Q: The target is an L,D-TPase catalytic domain-containing protein from Alphaproteobacteria.

Target sequence: MGRRFPCSIGKDGVTDRKREGDGKTPLGTHRFVGMLYRPDRLSPRQLPDWALPFGPSDLWSDDPRDPDYNLMVRAPHGFGHERLTRPDPMYDLILLTDWNWPFSVPGRGSAIFVHTWRRPRHGTAGCVGFARADLLWIANRIRHESRLIIRP

Starting minibinder sequence: SVHKKLIKLFEKFIKGMSYKEFRKEAKKLKKDFWDEMKEGYEKTGNIDYIPAIFIFRNLLYMAEDVQNIPSLKKEVKRIANLFKKLKV

All structures here are computed, and each verdict on binding comes from a prediction about the interface rather than a measurement.

What does I79M do in the binder's fourth helix?

A: It is predicted to be damaging. I79 rests against the target's L52 and P53, whereas the methionine design cannot be placed on the target with confidence. Both side chains are nonpolar, so isoleucine's compact, branched shape may be what suits this patch. The starting sequence remains the current lead.

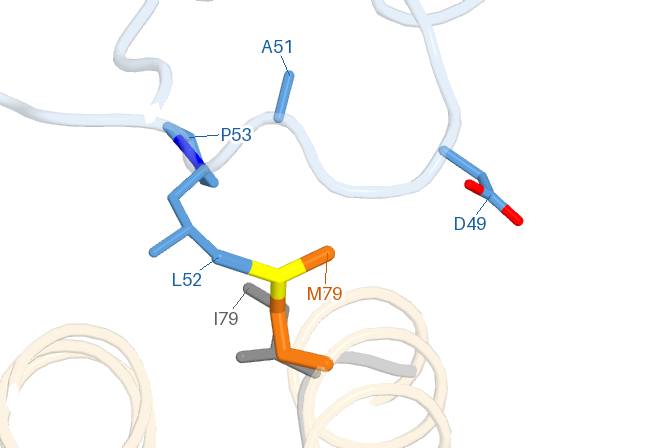
I79M beside target residues D49, A51, L52 and P53, with the old side chain gray, the new one orange and the target's residues blue. Only one of the repeated predictions is pictured each time, with dashes for its possible hydrogen bonds; a bond that most other predictions lack is treated as absent in the text.

Q: What about R57Y+M62P, both in helix 3?

A: The pair is predicted to be severely damaging, and no reliable binding arrangement emerges. In the current lead, R57 lies against the target's L71 and hydrogen-bonds to the backbone of M72, while binder M62 touches target P53. Tyrosine may not reproduce arginine's bond, and proline tends to disrupt helices, but the blame cannot be divided between them.

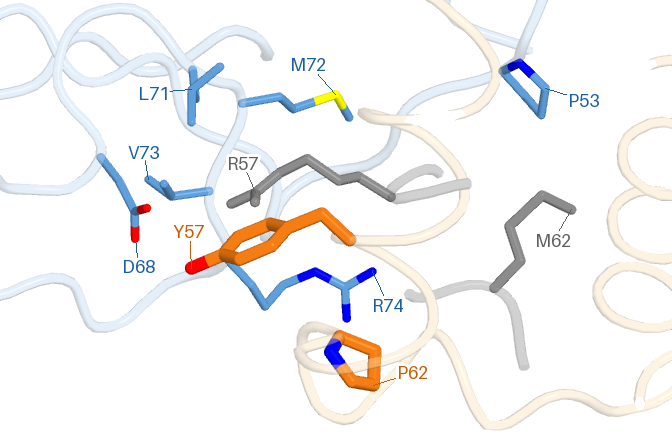
R57Y+M62P laid onto the earlier design's pose, near target residues P53, D68, L71, M72, V73 and R74.

Q: How does Y61H fare, in the same helix?

A: This substitution is predicted to be advantageous, and the design becomes the current lead. Y61 touches the target's V73 and R74, with hydrogen bonds to M72's backbone and, through its own backbone, to R74. Histidine gives up those bonds but lies along M72, V73 and R74 and hydrogen-bonds to target D58.

Elsewhere, binder I53, I55 and N58 gain contact with target P102, L52 and M72, respectively. The smaller ring may let the whole helix settle more closely.

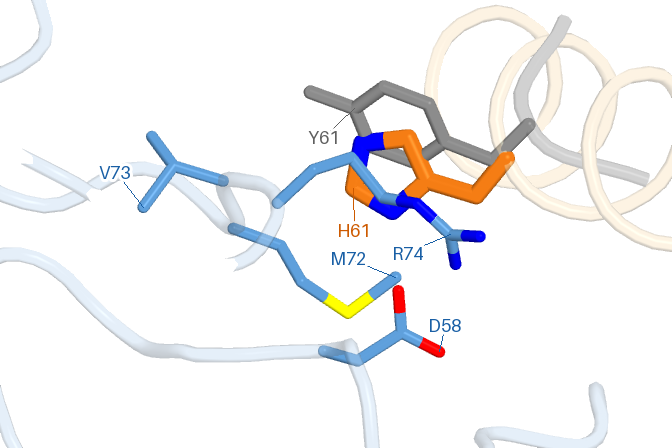
Y61H with target residues D58, M72, V73 and R74.

Q: And E64R, a little further along?

A: The prediction is that it is damaging. E64 forms a salt bridge with the target's R74, and arginine replaces that attraction with a positive charge next to another. Binder N58 also loses touch with target M72. Repulsion in place of a charge pair is the likely cause, and E64 stays.

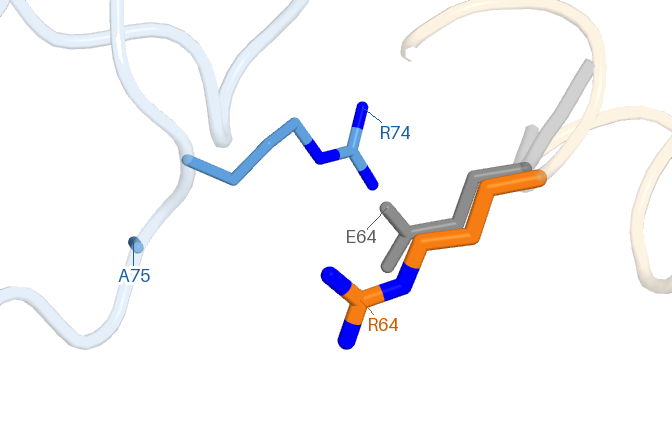
E64R near target residues R74 and A75.

Q: What happens with H61V?

A: Valine is predicted to be highly damaging. H61 bonds to the target's D58 and covers M72, V73 and R74, but with valine the complex no longer has a dependable modelled arrangement. A short, branched side chain probably cannot span the surface that a ring covers, so the current lead keeps histidine.

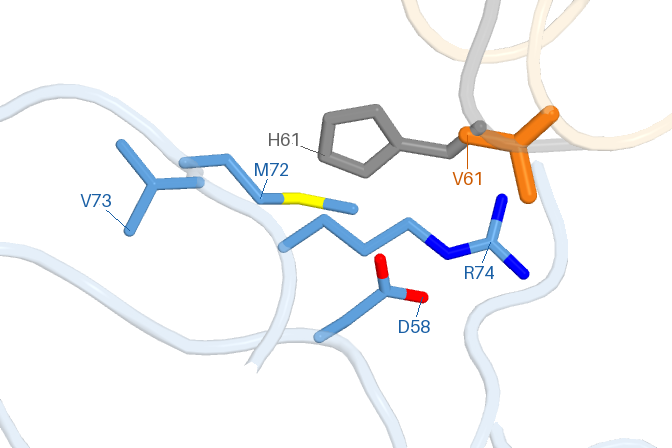
H61V among target residues D58, M72, V73 and R74.

Q: How about I79R?

A: It is predicted to be strongly damaging and is not kept. Arginine still touches the target's L52 and P53, as isoleucine does. Binder H61 gains a backbone hydrogen bond to target R74, while binder N58 loses target M72.

These contacts alone don't explain so large a setback. A charge may be costly against this nonpolar patch, and arginine, like methionine, is longer and more flexible than isoleucine.

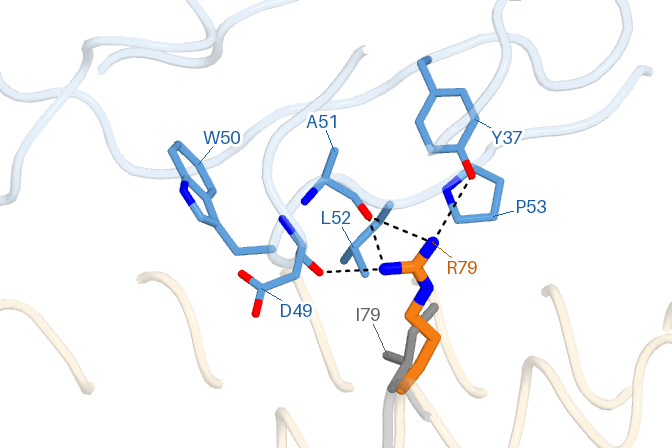
I79R alongside target residues Y37, D49, W50, A51, L52 and P53.

Q: What comes of R57W+I79L?

A: Together they are predicted to be damaging, so neither is carried forward. Tryptophan keeps R57's contact with the target's L71 and its bond to the M72 backbone, and also leans on M72. However, it loses the salt bridge that R57 makes with target D68 in the current lead. Leucine at 79 has no lasting hold on the target.

The binder also shifts, bringing its R23 close to the similarly charged target R74. Either substitution, or both, could be responsible.

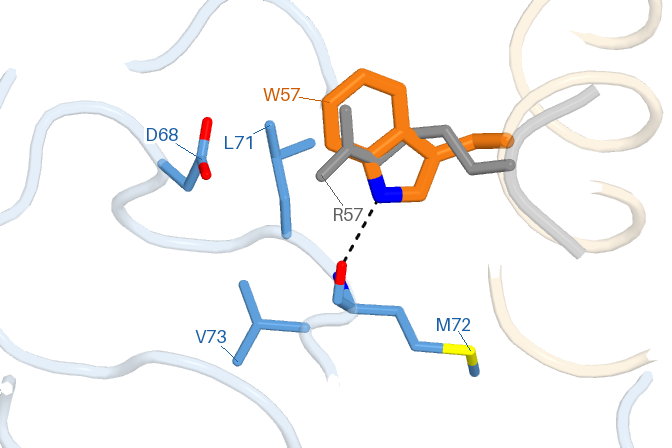
R57W with target residues D68, L71, M72 and V73.

Q: What is the effect of I47T, in the loop before helix 3?

A: It is predicted to be tolerated, with essentially no change. I47 touches the target's R31, V33 and H144. The smaller, more polar threonine keeps only R31, while binder I50 picks up target F103. The loop's nonpolar contacts therefore seem to contribute little. With no gain, the current lead retains I47.

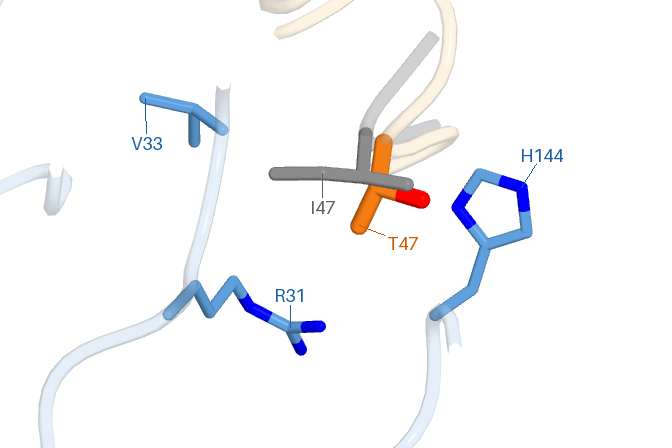
I47T beside target residues R31, V33 and H144.

Q: And Y41H, in helix 2?

A: This is predicted to be tolerated, neither helping nor hurting, and is not adopted. Y41 hydrogen-bonds to the target's R31 and rests against F103. Histidine preserves the F103 contact but drops the bond, which suggests that tyrosine's link to R31 is dispensable.

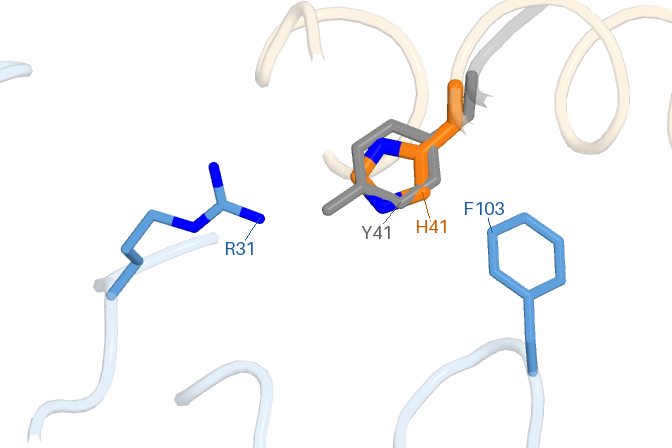
Y41H with target residues R31 and F103.

Q: What does W34D+I47F do?

A: The combination is predicted to be tolerated, leaving the design about level with the current lead, which stands. In helix 2, W34 lies against the target's L71, P102 and F103, whereas aspartate makes no consistent contact. Phenylalanine at 47 keeps target R31 and V33 and exchanges H144 for F32. Binder R57 also loses its bond to the target's M72 backbone.

Either W34 matters less than its size suggests or F47 compensates, and this design cannot distinguish the two.

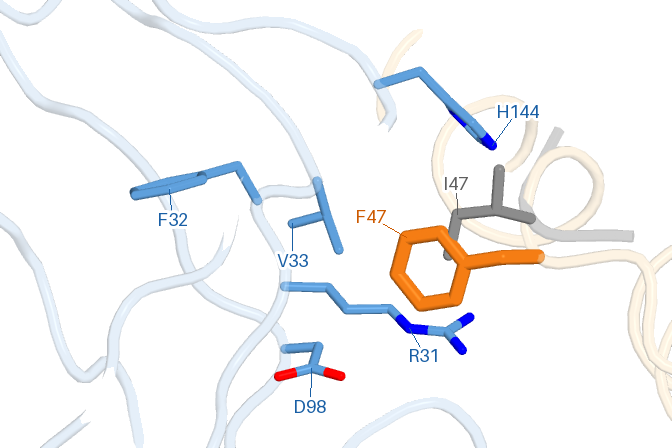
I47F among target residues R31, F32, V33, D98 and H144.

Q: How does R78L turn out, in helix 4?

A: Leucine here is predicted to be damaging, so R78 stays. Arginine hydrogen-bonds to the backbone of the target's D49. Leucine cannot make that bond and finds no stable partner, and binder I55 loses target L52 as well. The position appears to need a long hydrogen-bond donor to reach this target loop.

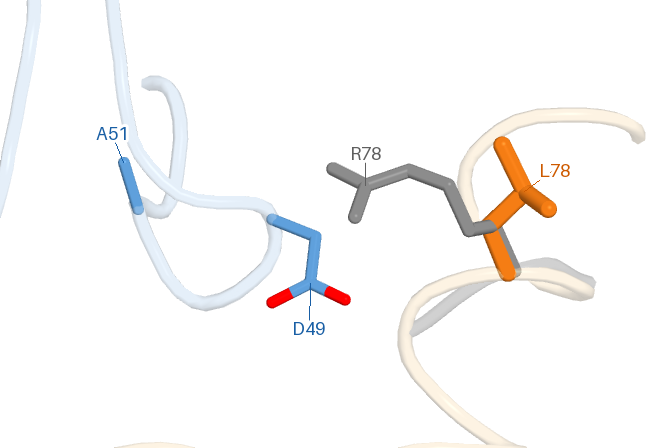
R78L near target residues D49 and A51.

Q: What about E64P?

A: It is predicted to be damaging, and the current lead is unchanged. Proline touches the target's R74 but cannot form glutamate's salt bridge. Binder H61 trades its close fit against R74 for a backbone hydrogen bond, and binder I55 and N58 lose contacts. Proline may strain the helix, but the feature it shares with E64R is the missing negative charge opposite R74.

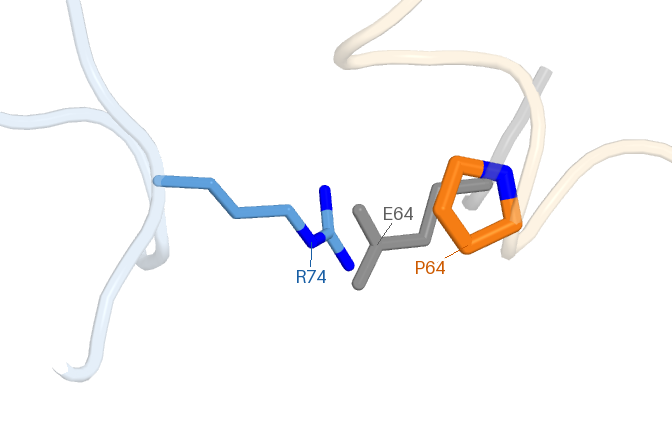
E64P beside target residue R74.

Q: What is the result of V2T+Y41D?

A: The pair is predicted to be advantageous, and both substitutions enter the current lead. Position 2, in helix 1, does not consistently touch the target with either side chain. At 41, tyrosine's hydrogen bond to target R31 becomes a salt bridge, though the F103 contact goes.

Nearby, binder I47 moves from target R31 and V33 to E145, while binder I50 and P51 gain target F103 and H144. Binder N58 loses its bond to the target's P53 backbone. The new charge pair is a plausible source of the gain, but neither substitution is tested alone.

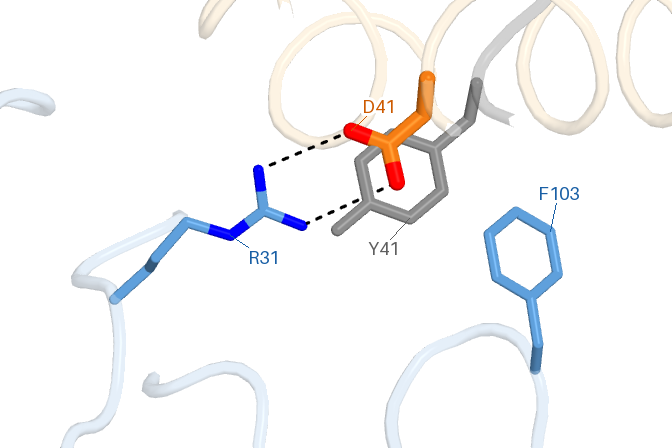
Y41D with target residues R31 and F103.

Q: And F54W, in the middle of helix 3?

A: Tryptophan is predicted to be very damaging and is not kept. Binder F54 sits in a largely nonpolar pocket formed by the target's G34, L36, L52, L96 and W101. The larger ring retains all of these and also reaches target W60 and M72. Extra contact need not mean a better fit, and it may reflect crowding in a pocket that phenylalanine already fills.

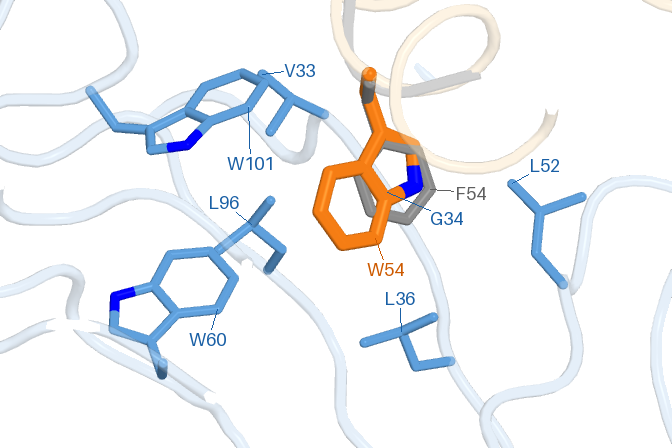
F54W among target residues V33, G34, L36, L52, W60, L96 and W101.

Q: How does N58M do, one helical turn on?

A: It is predicted to be severely damaging, so N58 remains. Asparagine touches the target's L52, and methionine extends to L36 and M72 too. No lost contact accounts for the result. Since target L36 and L52 also line the pocket for binder F54, the longer side chain may intrude on limited space.

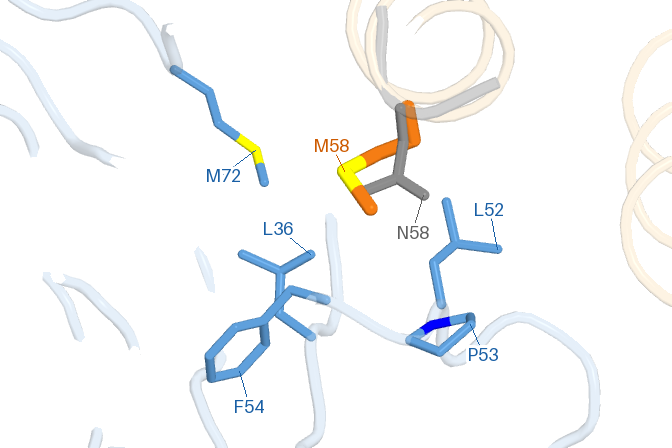
N58M with the target's L36, L52, P53, F54 and M72.

Q: What does I50K do, near the start of helix 3?

A: Lysine is predicted to be advantageous and joins the current lead. I50 touches the target's V33, W101, P102 and F103. K50 keeps all but W101 and adds a salt bridge with target D98. Its hydrocarbon stem can apparently do much of isoleucine's work while its charged tip reaches the aspartate.

Binder D41, P51 and L82 also gain target F103, V33 and W50, respectively, although the binder's I47 loses E145 and its P51 loses H144.

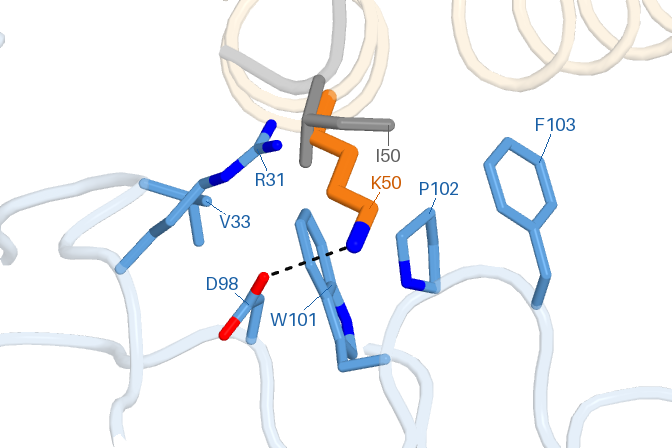
I50K among target residues R31, V33, D98, W101, P102 and F103.

Q: And H61F?

A: It is predicted to be tolerated, with no clear difference, so histidine stays. Phenylalanine loses the hydrogen bond to the target's D58 but still covers M72, V73 and R74, and its backbone bonds to R74. Binder R57 gains a salt bridge with target D68, and binder D65 no longer sits near the negative charge of target D58.

The bond to D58 thus seems replaceable. Taken with the tyrosine and valine designs, this points to a preference for a ring of modest size.

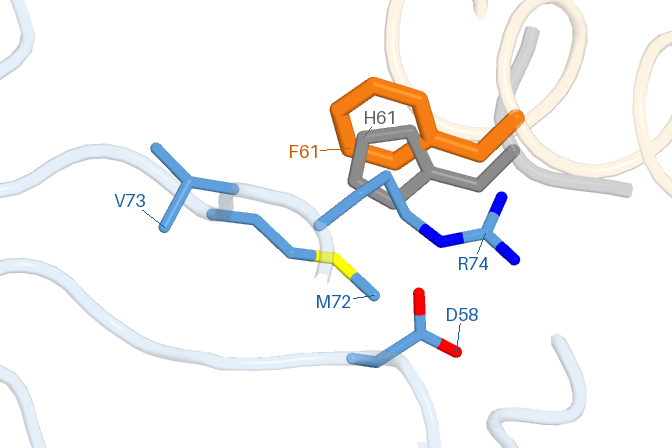
H61F with target residues D58, M72, V73 and R74.

Q: Which design is best overall?

A: The one carrying V2T+Y41D+I50K+Y61H. It is predicted to bind far better than the starting design, and its interface is modelled with confidence.

Its sequence is: STHKKLIKLFEKFIKGMSYKEFRKEAKKLKKDFWDEMKEGDEKTGNIDYKPAIFIFRNLLHMAEDVQNIPSLKKEVKRIANLFKKLKV

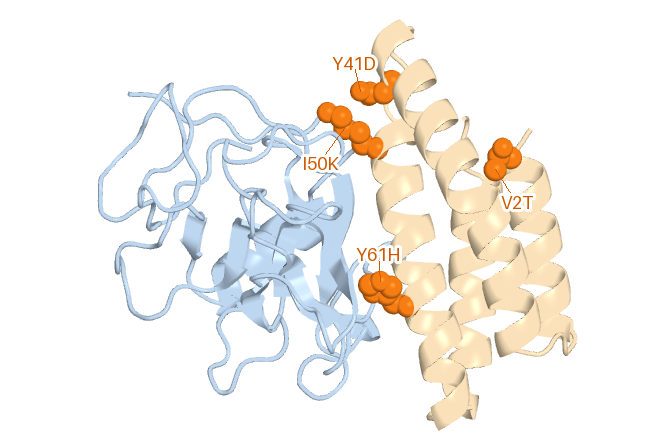
The whole final complex, with the target pale blue, the binder pale orange and the side chains that differ from the start as orange spheres.

Q: What does this target want from a binder?

A: The predictions favor an interface built around helix 3, with phenylalanine at binder position 54 in the pocket lined by target L36, L52, L96 and W101. Beside it they favor small asparagine at 58, and histidine or phenylalanine at 61 over target M72, V73 and R74. From helix 4, they favor isoleucine at 79 against target L52 and arginine at 78 bonding to the target's D49 backbone.

Around this core, they favor complementary charges: binder K50 with target D98, binder E64 with target R74, and probably binder D41 with target R31. Binder R57 is reasonable to keep, though it changes only in paired substitutions. Loop position 47 appears permissive.

The predictions argue against extra bulk at 54 or 58, a short side chain like valine at 61, arginine or proline at 64, leucine at 78, and long, flexible side chains at 79. At the core, they favor a matching shape over simply touching more of the target.